# Fitting a nanobody to a bacterial multidrug transporter

Our target is a bacterial protein annotated as a multidrug transporter, and our sequence may be just one domain of it. The site is mostly helical, with many glutamates and arginines and some hydrophobic side chains among them.

Here is the target: MSTNKSVKESDWQLFRERVPKWRERYLENVNDEIARIFTSREPTPTEIFWEAKERMDEEAQILVDCLDGHSRSNMRMHLLLMYRHGLIEEADLEEFSDELRERILLMDKEFGH

And here is the starting nanobody: EVQLVESGGGVVQPGRSLRLSCAASGFTFSLYGMHWVRQAPGKGLEWIGNINRRGRTYYNPSLKSLVTISRDDSTNTLYLQMNSLRAEDTAIYYCAKGRSRYRFFDPNFGLKYWGKGTLVTVSS

The two are predicted to dock like this:
């Protein structure tokens, strides 16, 4: 009997295919923002340096949390984390089965804020 | 260094409104979400809400009809408008720097940078 851990193989294959695209799209935006930190005029050079480092450290942790150790059984949790951190949008979920998309949106609502 | 300075607290009568401000410096304000948190006497911290870098707000459901968060990136200032204040709204109100990319709020993710707070006392 199927459990909440079961996923459609087509959803899993699509997930694996899309992750590199989503990662690169996300990092393009992050890198642009870090460039804006370095060109900021208000903070001191010391403040700018440490802001950029801290931001990179935070983003590195988000990438680890979202992208390390994908499996069929944890795909739904990783999709939820990616959605909450902005690596993916609702439109990206529309490429998946309705069952998976609706499950992720339900988890987002029930997991809370 | 990151600095957050709240102001606008004081003694107010029940039913009145109050606007708090948070002046930010030492970081690129426009790139981050910002939070308001409060602590009533003898209570734990209560998250009020946040505003992301694009201006979208998320609120604690128990407070959402009573508060409004806004930001002015040109002056690096975060605001909290509170309406219809009650005695239970007596608290120290803090602003806190959020992470840059949270699409939705995360009230328990461990905010690192806080102001010293401004006291709001609601009494007749």
């Amino acid at each position: 009997m199927s459990t909440n851990k079961s996923v459609k193989e087509s959803d899993w294959q699509l997930f694996r295919e899309r992750v590199p695209k989503w990662r690169e799209r996300y990092l393009e935006n992050v890198n642009d923002e870090i460039a804006r930190i370095f060109t900021s005029r208000e903070p001191t050079p010391t403040e700018i340096f440490w802001e950029a480092k801290e931001r990179m450290d935070e983003e590195a942790q988000i990438l680890v949390d979202c992208l390390d150790g994908h499996s069929r059984s944890n795909m739904r949790m990783h999709l939820l984390l990616m959605y909450r951190h902005g690596l993916i949008e609702e439109a990206d979920l529309e490429e998946f089965s309705d069952e998976l998309r609706e499950r992720i949106l339900l988890m987002d609502k029930e997991f809370g804020h | 260094e990151v600095q957050l300075v709240e102001s606008g607290g004081g003694v107010v009568q029940p039913g009145r409104s109050l606007r708090l401000s948070c002046a930010a410096s030492g970081f690129t304000f426009s790139l981050y979400g910002m939070h308001w948190v409060r602590q009533a006497p003898g209570k734990g911290l209560e998250w009020i809400g946040n505003i992301n870098r694009r201006g979208r707000t998320y609120y604690n459901p128990s407070l959402k009809s009573l508060v409004t968060i806004s930001r002015d990136d040109s002056t690096n200032t975060l605001y909290l408008q509170m309406n219809s204040l009650r005695a239970e709204d007596t608290a120290i109100y803090y602003c806190a720097k959020g992470r840059s990319r949270y699409r939705f709020f995360d009230p328990n993710f461990g905010l690192k940078y806080w102001g010293k707070g401004t006291l709001v006392t609601v009494s007749s």

Nobody has measured binding here: every structure and outcome comes from a model that predicts structures. Residues are numbered sequentially along each chain, not by an antibody scheme. Each candidate carries one binder mutation and is compared with the current lead, the best design so far.

## The CDR1 and CDR3 binding loops

We begin in CDR1 with Leu31 to Pro. The leucine rests against the target's Glu33, Arg36 and Ile37. Against the current lead, predicted binding is judged far worse. The model finds no reliable placement for this candidate. Proline probably gives up the leucine's fit, and may also distort the loop.

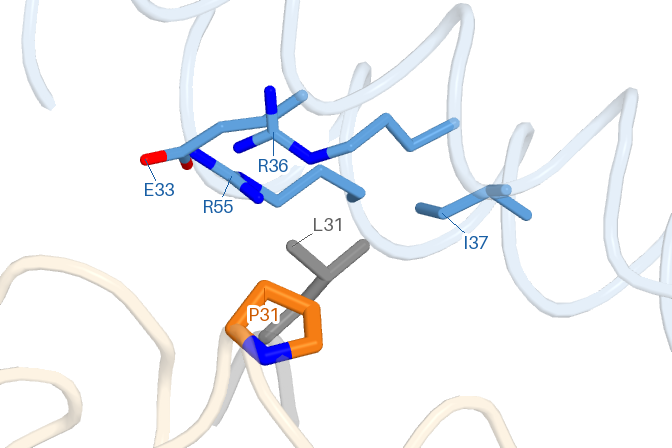
Binder Leu31 to Pro, with the old side chain gray, the new one orange, and target Glu33, Arg36, Ile37 and Arg55 blue. In every panel, a dashed line is a polar contact in that particular model; the discussion ignores those that don't recur across predictions.

Next door, we take Tyr32 to Arg. The tyrosine lies against the target's Glu51 and hydrogen-bonds to it. It would seem that this leaves predicted affinity lower. The new contacts are uncertain, but a positive charge near a glutamate is apparently no substitute for the ring and its hydroxyl.

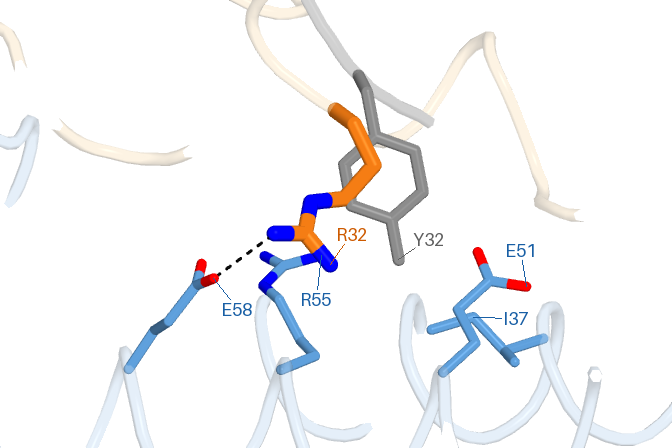
Binder Tyr32 to Arg, with target Ile37, Glu51, Arg55 and Glu58.

Now consider Phe27 to His, where the phenylalanine only grazes the target's Pro43 and Glu51. The prediction marks this candidate as strongly affinity-lowering. No dependable complex emerges. With so little direct contact to lose, we might infer that the hydrophobic ring supports the shape of CDR1.

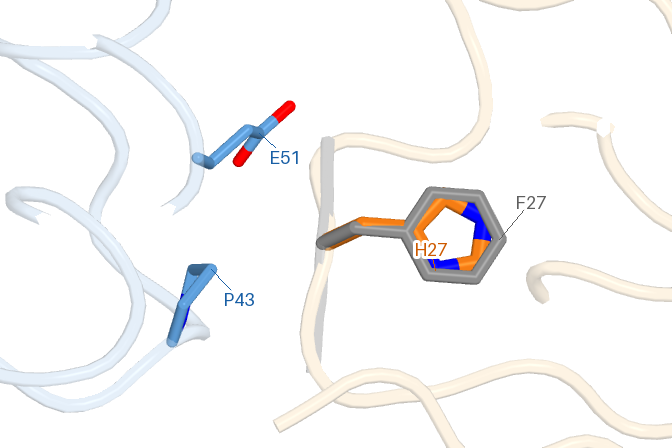
Binder Phe27 to His, overlaid on the current lead's pose, with target Pro43 and Glu51.

In CDR3, Pro107 to Ser changes a residue with no lasting target contact. Compared with the current lead, it produces much looser modelled binding. The binder's placement becomes unclear, and contacts do not explain why. Perhaps proline's rigidity helps organize the loop.

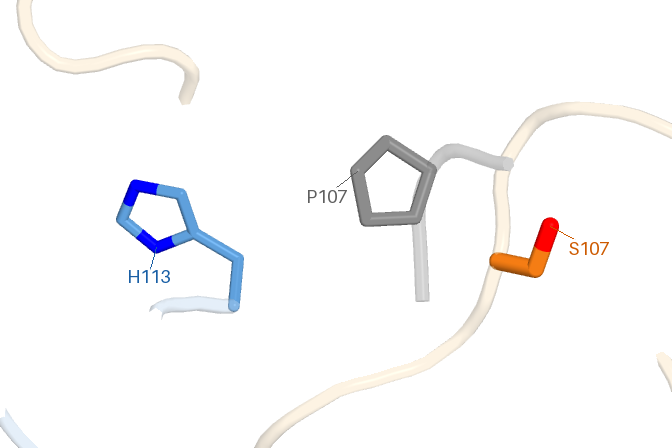
Binder Pro107 to Ser, overlaid on the current lead's pose, with target His113.

Leu31 to Tyr returns us to the leucine lying on the target's Glu33, Arg36 and Ile37. Our model estimates that this greatly diminishes binding. We have no trustworthy new contacts, but the aromatic ring may be too bulky for a spot that suits leucine.

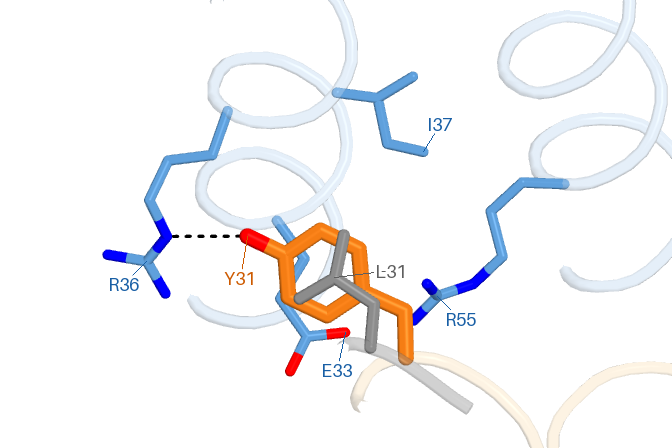
Binder Leu31 to Tyr, with target Glu33, Arg36, Ile37 and Arg55.

At the base of CDR3 comes Lys97 to Tyr. The lysine makes only glancing contact with the target's Glu54. Here, computed affinity comes out lower than the current lead's. The docking is uncertain. The lysine's charge may complement this acidic patch, or a ring may crowd the loop's base.

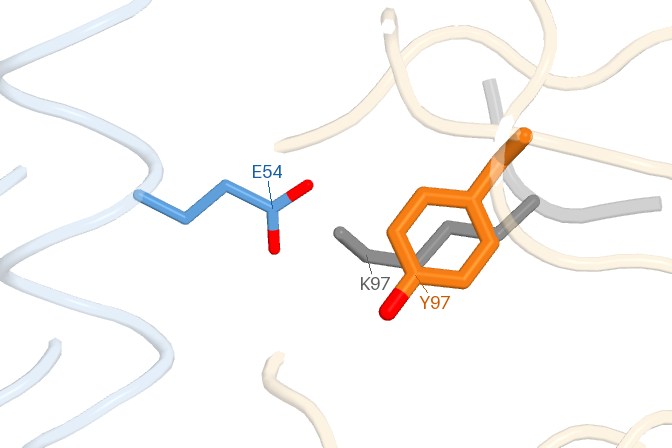
Binder Lys97 to Tyr, with target Glu54.

Phe27 to Arg puts a charge in place of the ring that skims the target's Pro43 and Glu51. Set against the current lead, its modelled binding is judged far worse. The model cannot settle on an arrangement. Like histidine, arginine probably lacks the hydrophobic character that supports this loop.

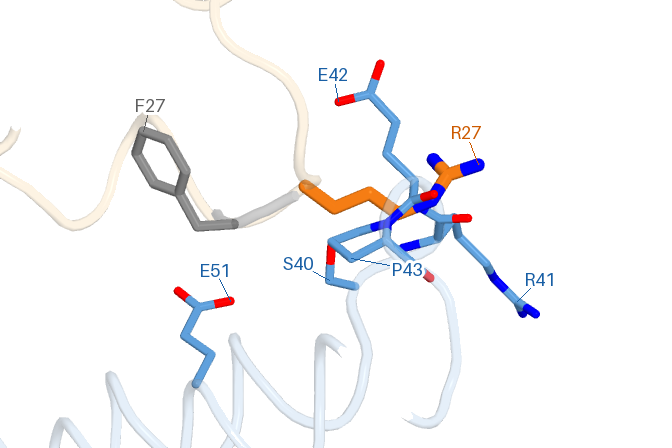
Binder Phe27 to Arg, overlaid on the current lead's pose, with target Ser40, Arg41, Glu42, Pro43 and Glu51.

With Leu31 to Asp, an acid replaces the side chain nestled against the target's Glu33, Arg36 and Ile37. This appears to leave expected affinity far lower. No convincing complex results. Aspartate could in principle pair with Arg36, but it may repel Glu33 and offers Ile37 little. Together, the substitutions here suggest that both leucine's shape and its hydrophobicity matter.

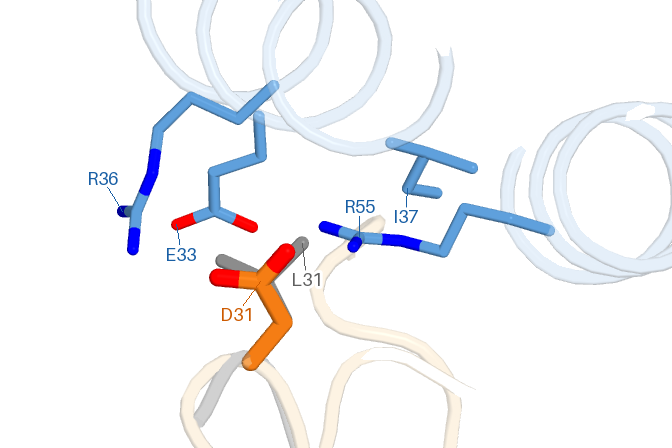
Binder Leu31 to Asp, overlaid on the current lead's pose, with target Glu33, Arg36, Ile37 and Arg55.

## Along CDR3 and across to CDR1

Arg99 to Pro replaces a CDR3 arginine that just brushes the target's Glu58. The prediction classes it as roughly affinity-preserving. Proline makes no persistent target contact, so the arginine presumably adds little in this setting. We do not carry the mutation forward.

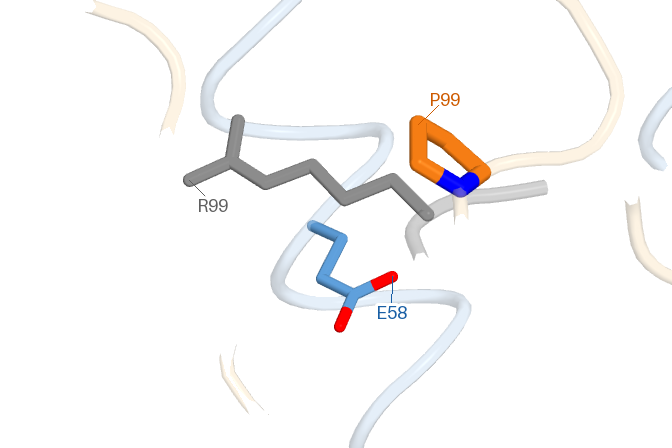
Binder Arg99 to Pro, with target Glu58.

Asp106 to Trp puts a large ring where the aspartate has no regular partner on the target. Relative to the current lead, it produces looser predicted binding. The complex is poorly defined, and contacts offer no explanation. The extra bulk might disturb how CDR3 folds.

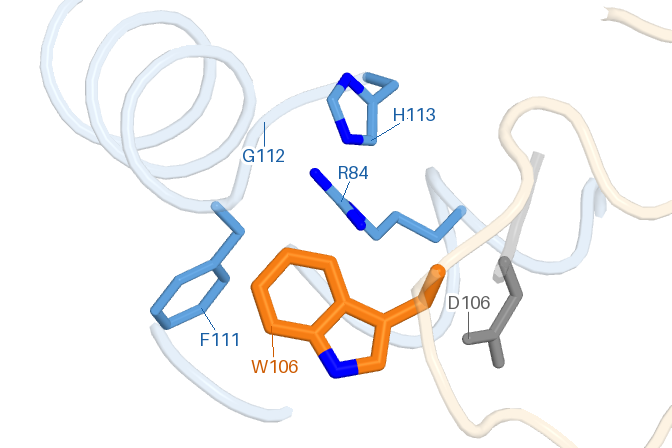
Binder Asp106 to Trp, with target Arg84, Phe111, Gly112 and His113.

Beside it, Phe105 to Asn swaps a ring with no sustained target contact for a small amide. The model estimates that binding is diminished. It gives no reliable geometry, so we can only suspect that the phenylalanine packs within the nanobody itself.

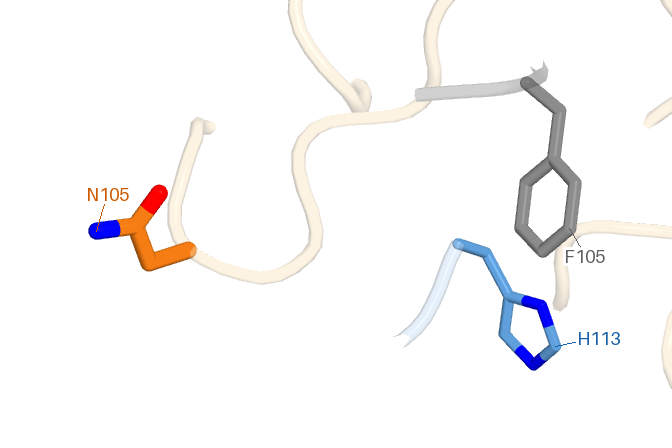
Binder Phe105 to Asn, overlaid on the current lead's pose, with target His113.

Ser100 to Ala removes a hydroxyl. The serine sits against the target's Arg55 and hydrogen-bonds to its Glu59. Computed affinity is higher, and this candidate becomes the current lead. Alanine only lightly touches target Glu33 and Arg55, but binder Tyr102 now settles against target Arg84. Giving up the hydrogen bond may let the loop sit better elsewhere.

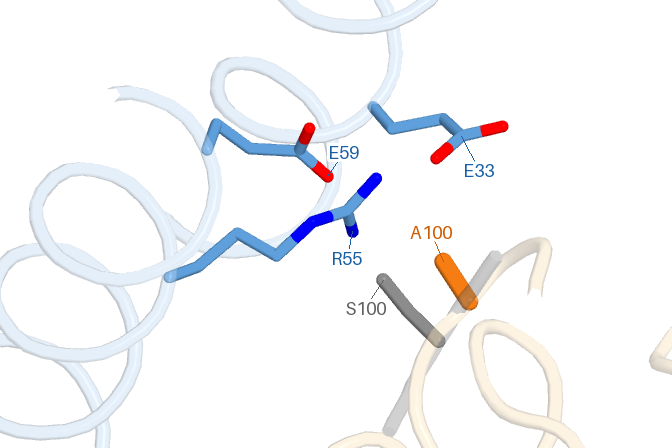
Binder Ser100 to Ala, with target Glu33, Arg55 and Glu59.

On that background we try Tyr32 to Lys, replacing the CDR1 tyrosine that leans on the target's Glu51 and hydrogen-bonds with it. Predicted binding is judged far worse than the current lead's. The binder has no clear placement. Both basic replacements suggest that this position needs tyrosine's flat, hydrogen-bonding shape more than an opposing charge.

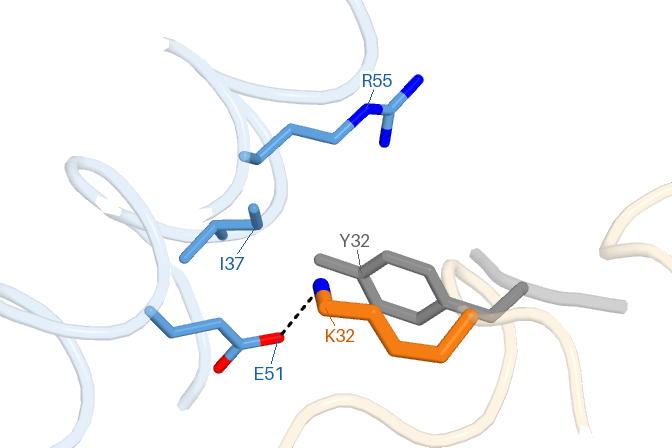
Binder Tyr32 to Lys, with target Ile37, Glu51 and Arg55.

Back in CDR3, Phe104 to Gly removes a ring that presses against the target's Arg84 and Asp108. It would seem that this leaves modelled affinity higher, so Gly104 joins Ala100 in the current lead. Glycine scarcely reaches Arg84, and the contacts alone do not explain the gain. Less bulk or a freer backbone may help neighbouring residues fit.

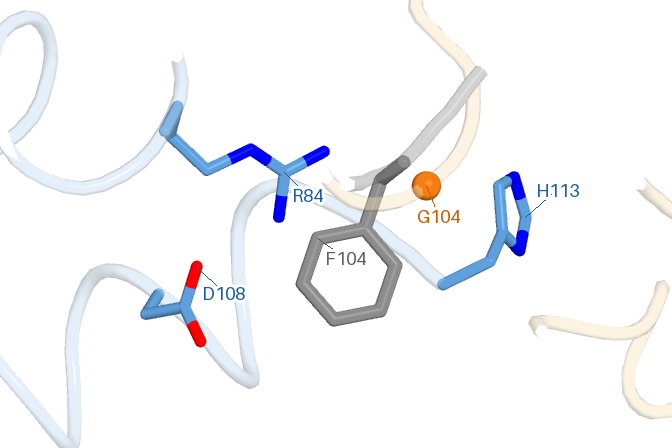
Binder Phe104 to Gly, with target Arg84, Asp108 and His113.

## CDR3 near target Glu33, and CDR2

Now take Arg101 to Gly. This CDR3 arginine lies against the target's Tyr26 and forms a salt bridge with its Glu33, while sitting near the like charge of its Arg55. The candidate is predicted to be about affinity-preserving, and the current lead stays. Glycine grazes target His85 and Gly86, while binder Arg53 gains packing against Glu33 and no longer sits close to target Arg36. Lost attraction and relieved repulsion may roughly cancel.

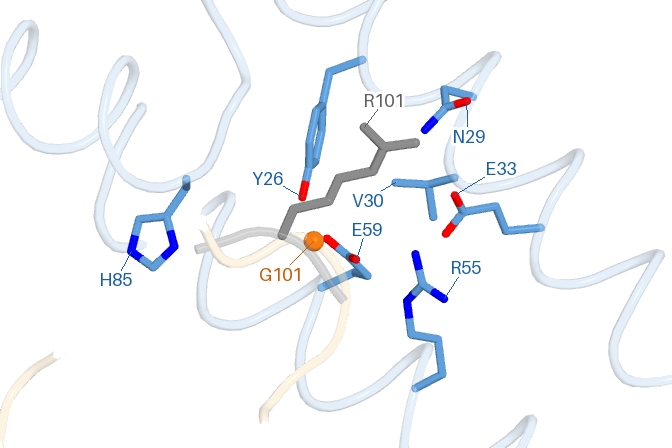
Binder Arg101 to Gly, with target residues including Tyr26, Glu33, Arg55 and His85.

In CDR2, Tyr59 to Asp alters a residue with no consistent target contact. It produces about equivalent computed binding, so we keep the tyrosine. Aspartate finds no partner either, probably because this position lies away from the interface.

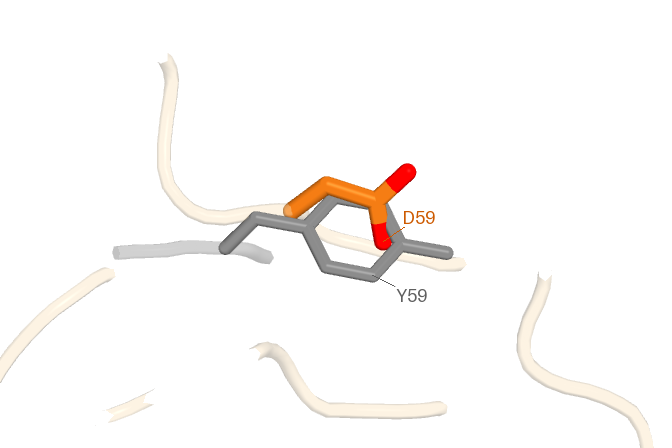
Binder Tyr59 to Asp, with no target residue near enough to draw.

Arg101 to Leu again replaces the arginine that touches the target's Tyr26, pairs with its Glu33 and approaches its Arg55. Our model estimates little change in binding, and Arg101 stays. Leucine brushes target Tyr26, Asn29, Arg84, His85 and Gly86. Elsewhere, binder Tyr32 and Arg53 gain packing against target Arg55 and Glu33 respectively, and binder Arg54 forms a salt bridge with target Glu89. As with glycine, adjustments nearby may offset the loss.

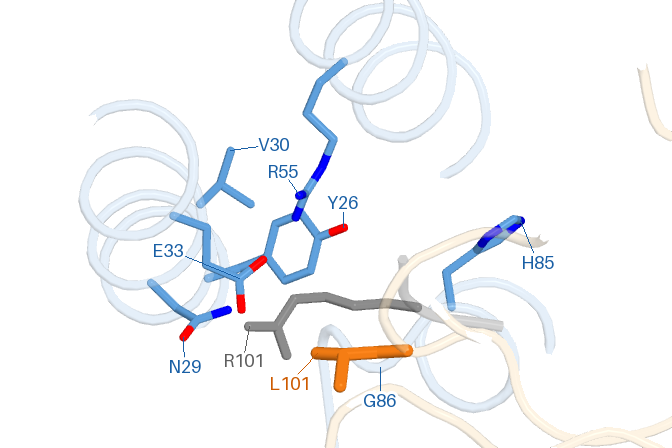
Binder Arg101 to Leu, with target residues including Tyr26, Asn29, Glu33, Arg55 and His85.

Arg53 to Asn changes a CDR2 arginine that makes a salt bridge with the target's Glu33 but lies close to its Arg36. Predicted affinity is higher, making this candidate the current lead. Asparagine hydrogen-bonds to Glu33. Binder Tyr32 also gains packing against target Arg55, and binder Tyr102 gains a hydrogen bond to target Arg84. A neutral amide plausibly satisfies the glutamate without repelling the arginine beside it.

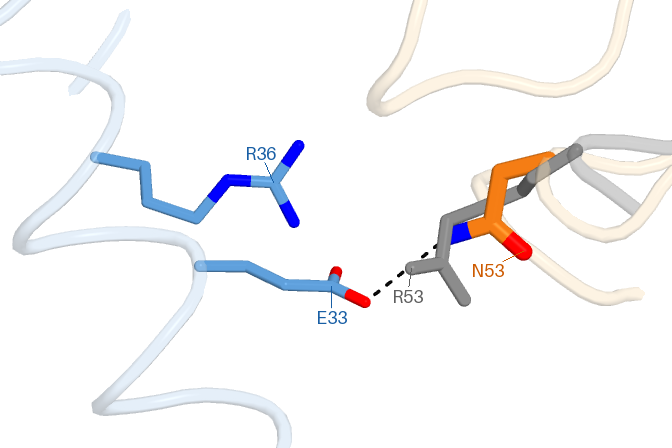
Binder Arg53 to Asn, with target Glu33 and Arg36.

## The whole interface

The best design overall combines Ser100 to Ala, Phe104 to Gly and Arg53 to Asn. Its predicted binding is far better than the starting nanobody's, and the model is confident of its interface.

Its sequence is: EVQLVESGGGVVQPGRSLRLSCAASGFTFSLYGMHWVRQAPGKGLEWIGNINNRGRTYYNPSLKSLVTISRDDSTNTLYLQMNSLRAEDTAIYYCAKGRARYRGFDPNFGLKYWGKGTLVTVSS

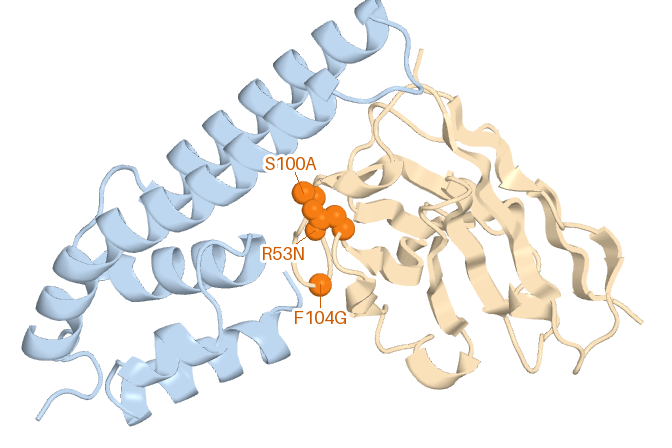
The final complex, with the target pale blue, the binder pale orange, and side chains that differ from the start as orange spheres.

So what does this target want? In CDR1, the predictions favor a medium-sized aliphatic side chain, Leu31, against target Glu33, Arg36 and Ile37, and the ring and hydroxyl of Tyr32 at target Glu51. Around these, binder Thr28, Asn76 and Tyr113 hydrogen-bond to target Glu51, Glu42 and Glu54 respectively, and binder Lys112 pairs with Glu54, though no candidate tests those positions.

In CDR2, they favor a neutral hydrogen-bonding residue at position 53, where the target presents opposite charges side by side. In CDR3, they favor small residues at 100 and 104, with binder Tyr102 and Arg103 gathered around target Arg84. Binder positions 59, 99 and 101 tolerate the substitutions tried.

The predictions argue against proline, a bulky ring or an acid at binder position 31, and against positive charge at 32. They also favor keeping binder Phe27, Lys97, Phe105, Asp106 and Pro107: a residue that hardly meets the target may still hold a binding loop in shape.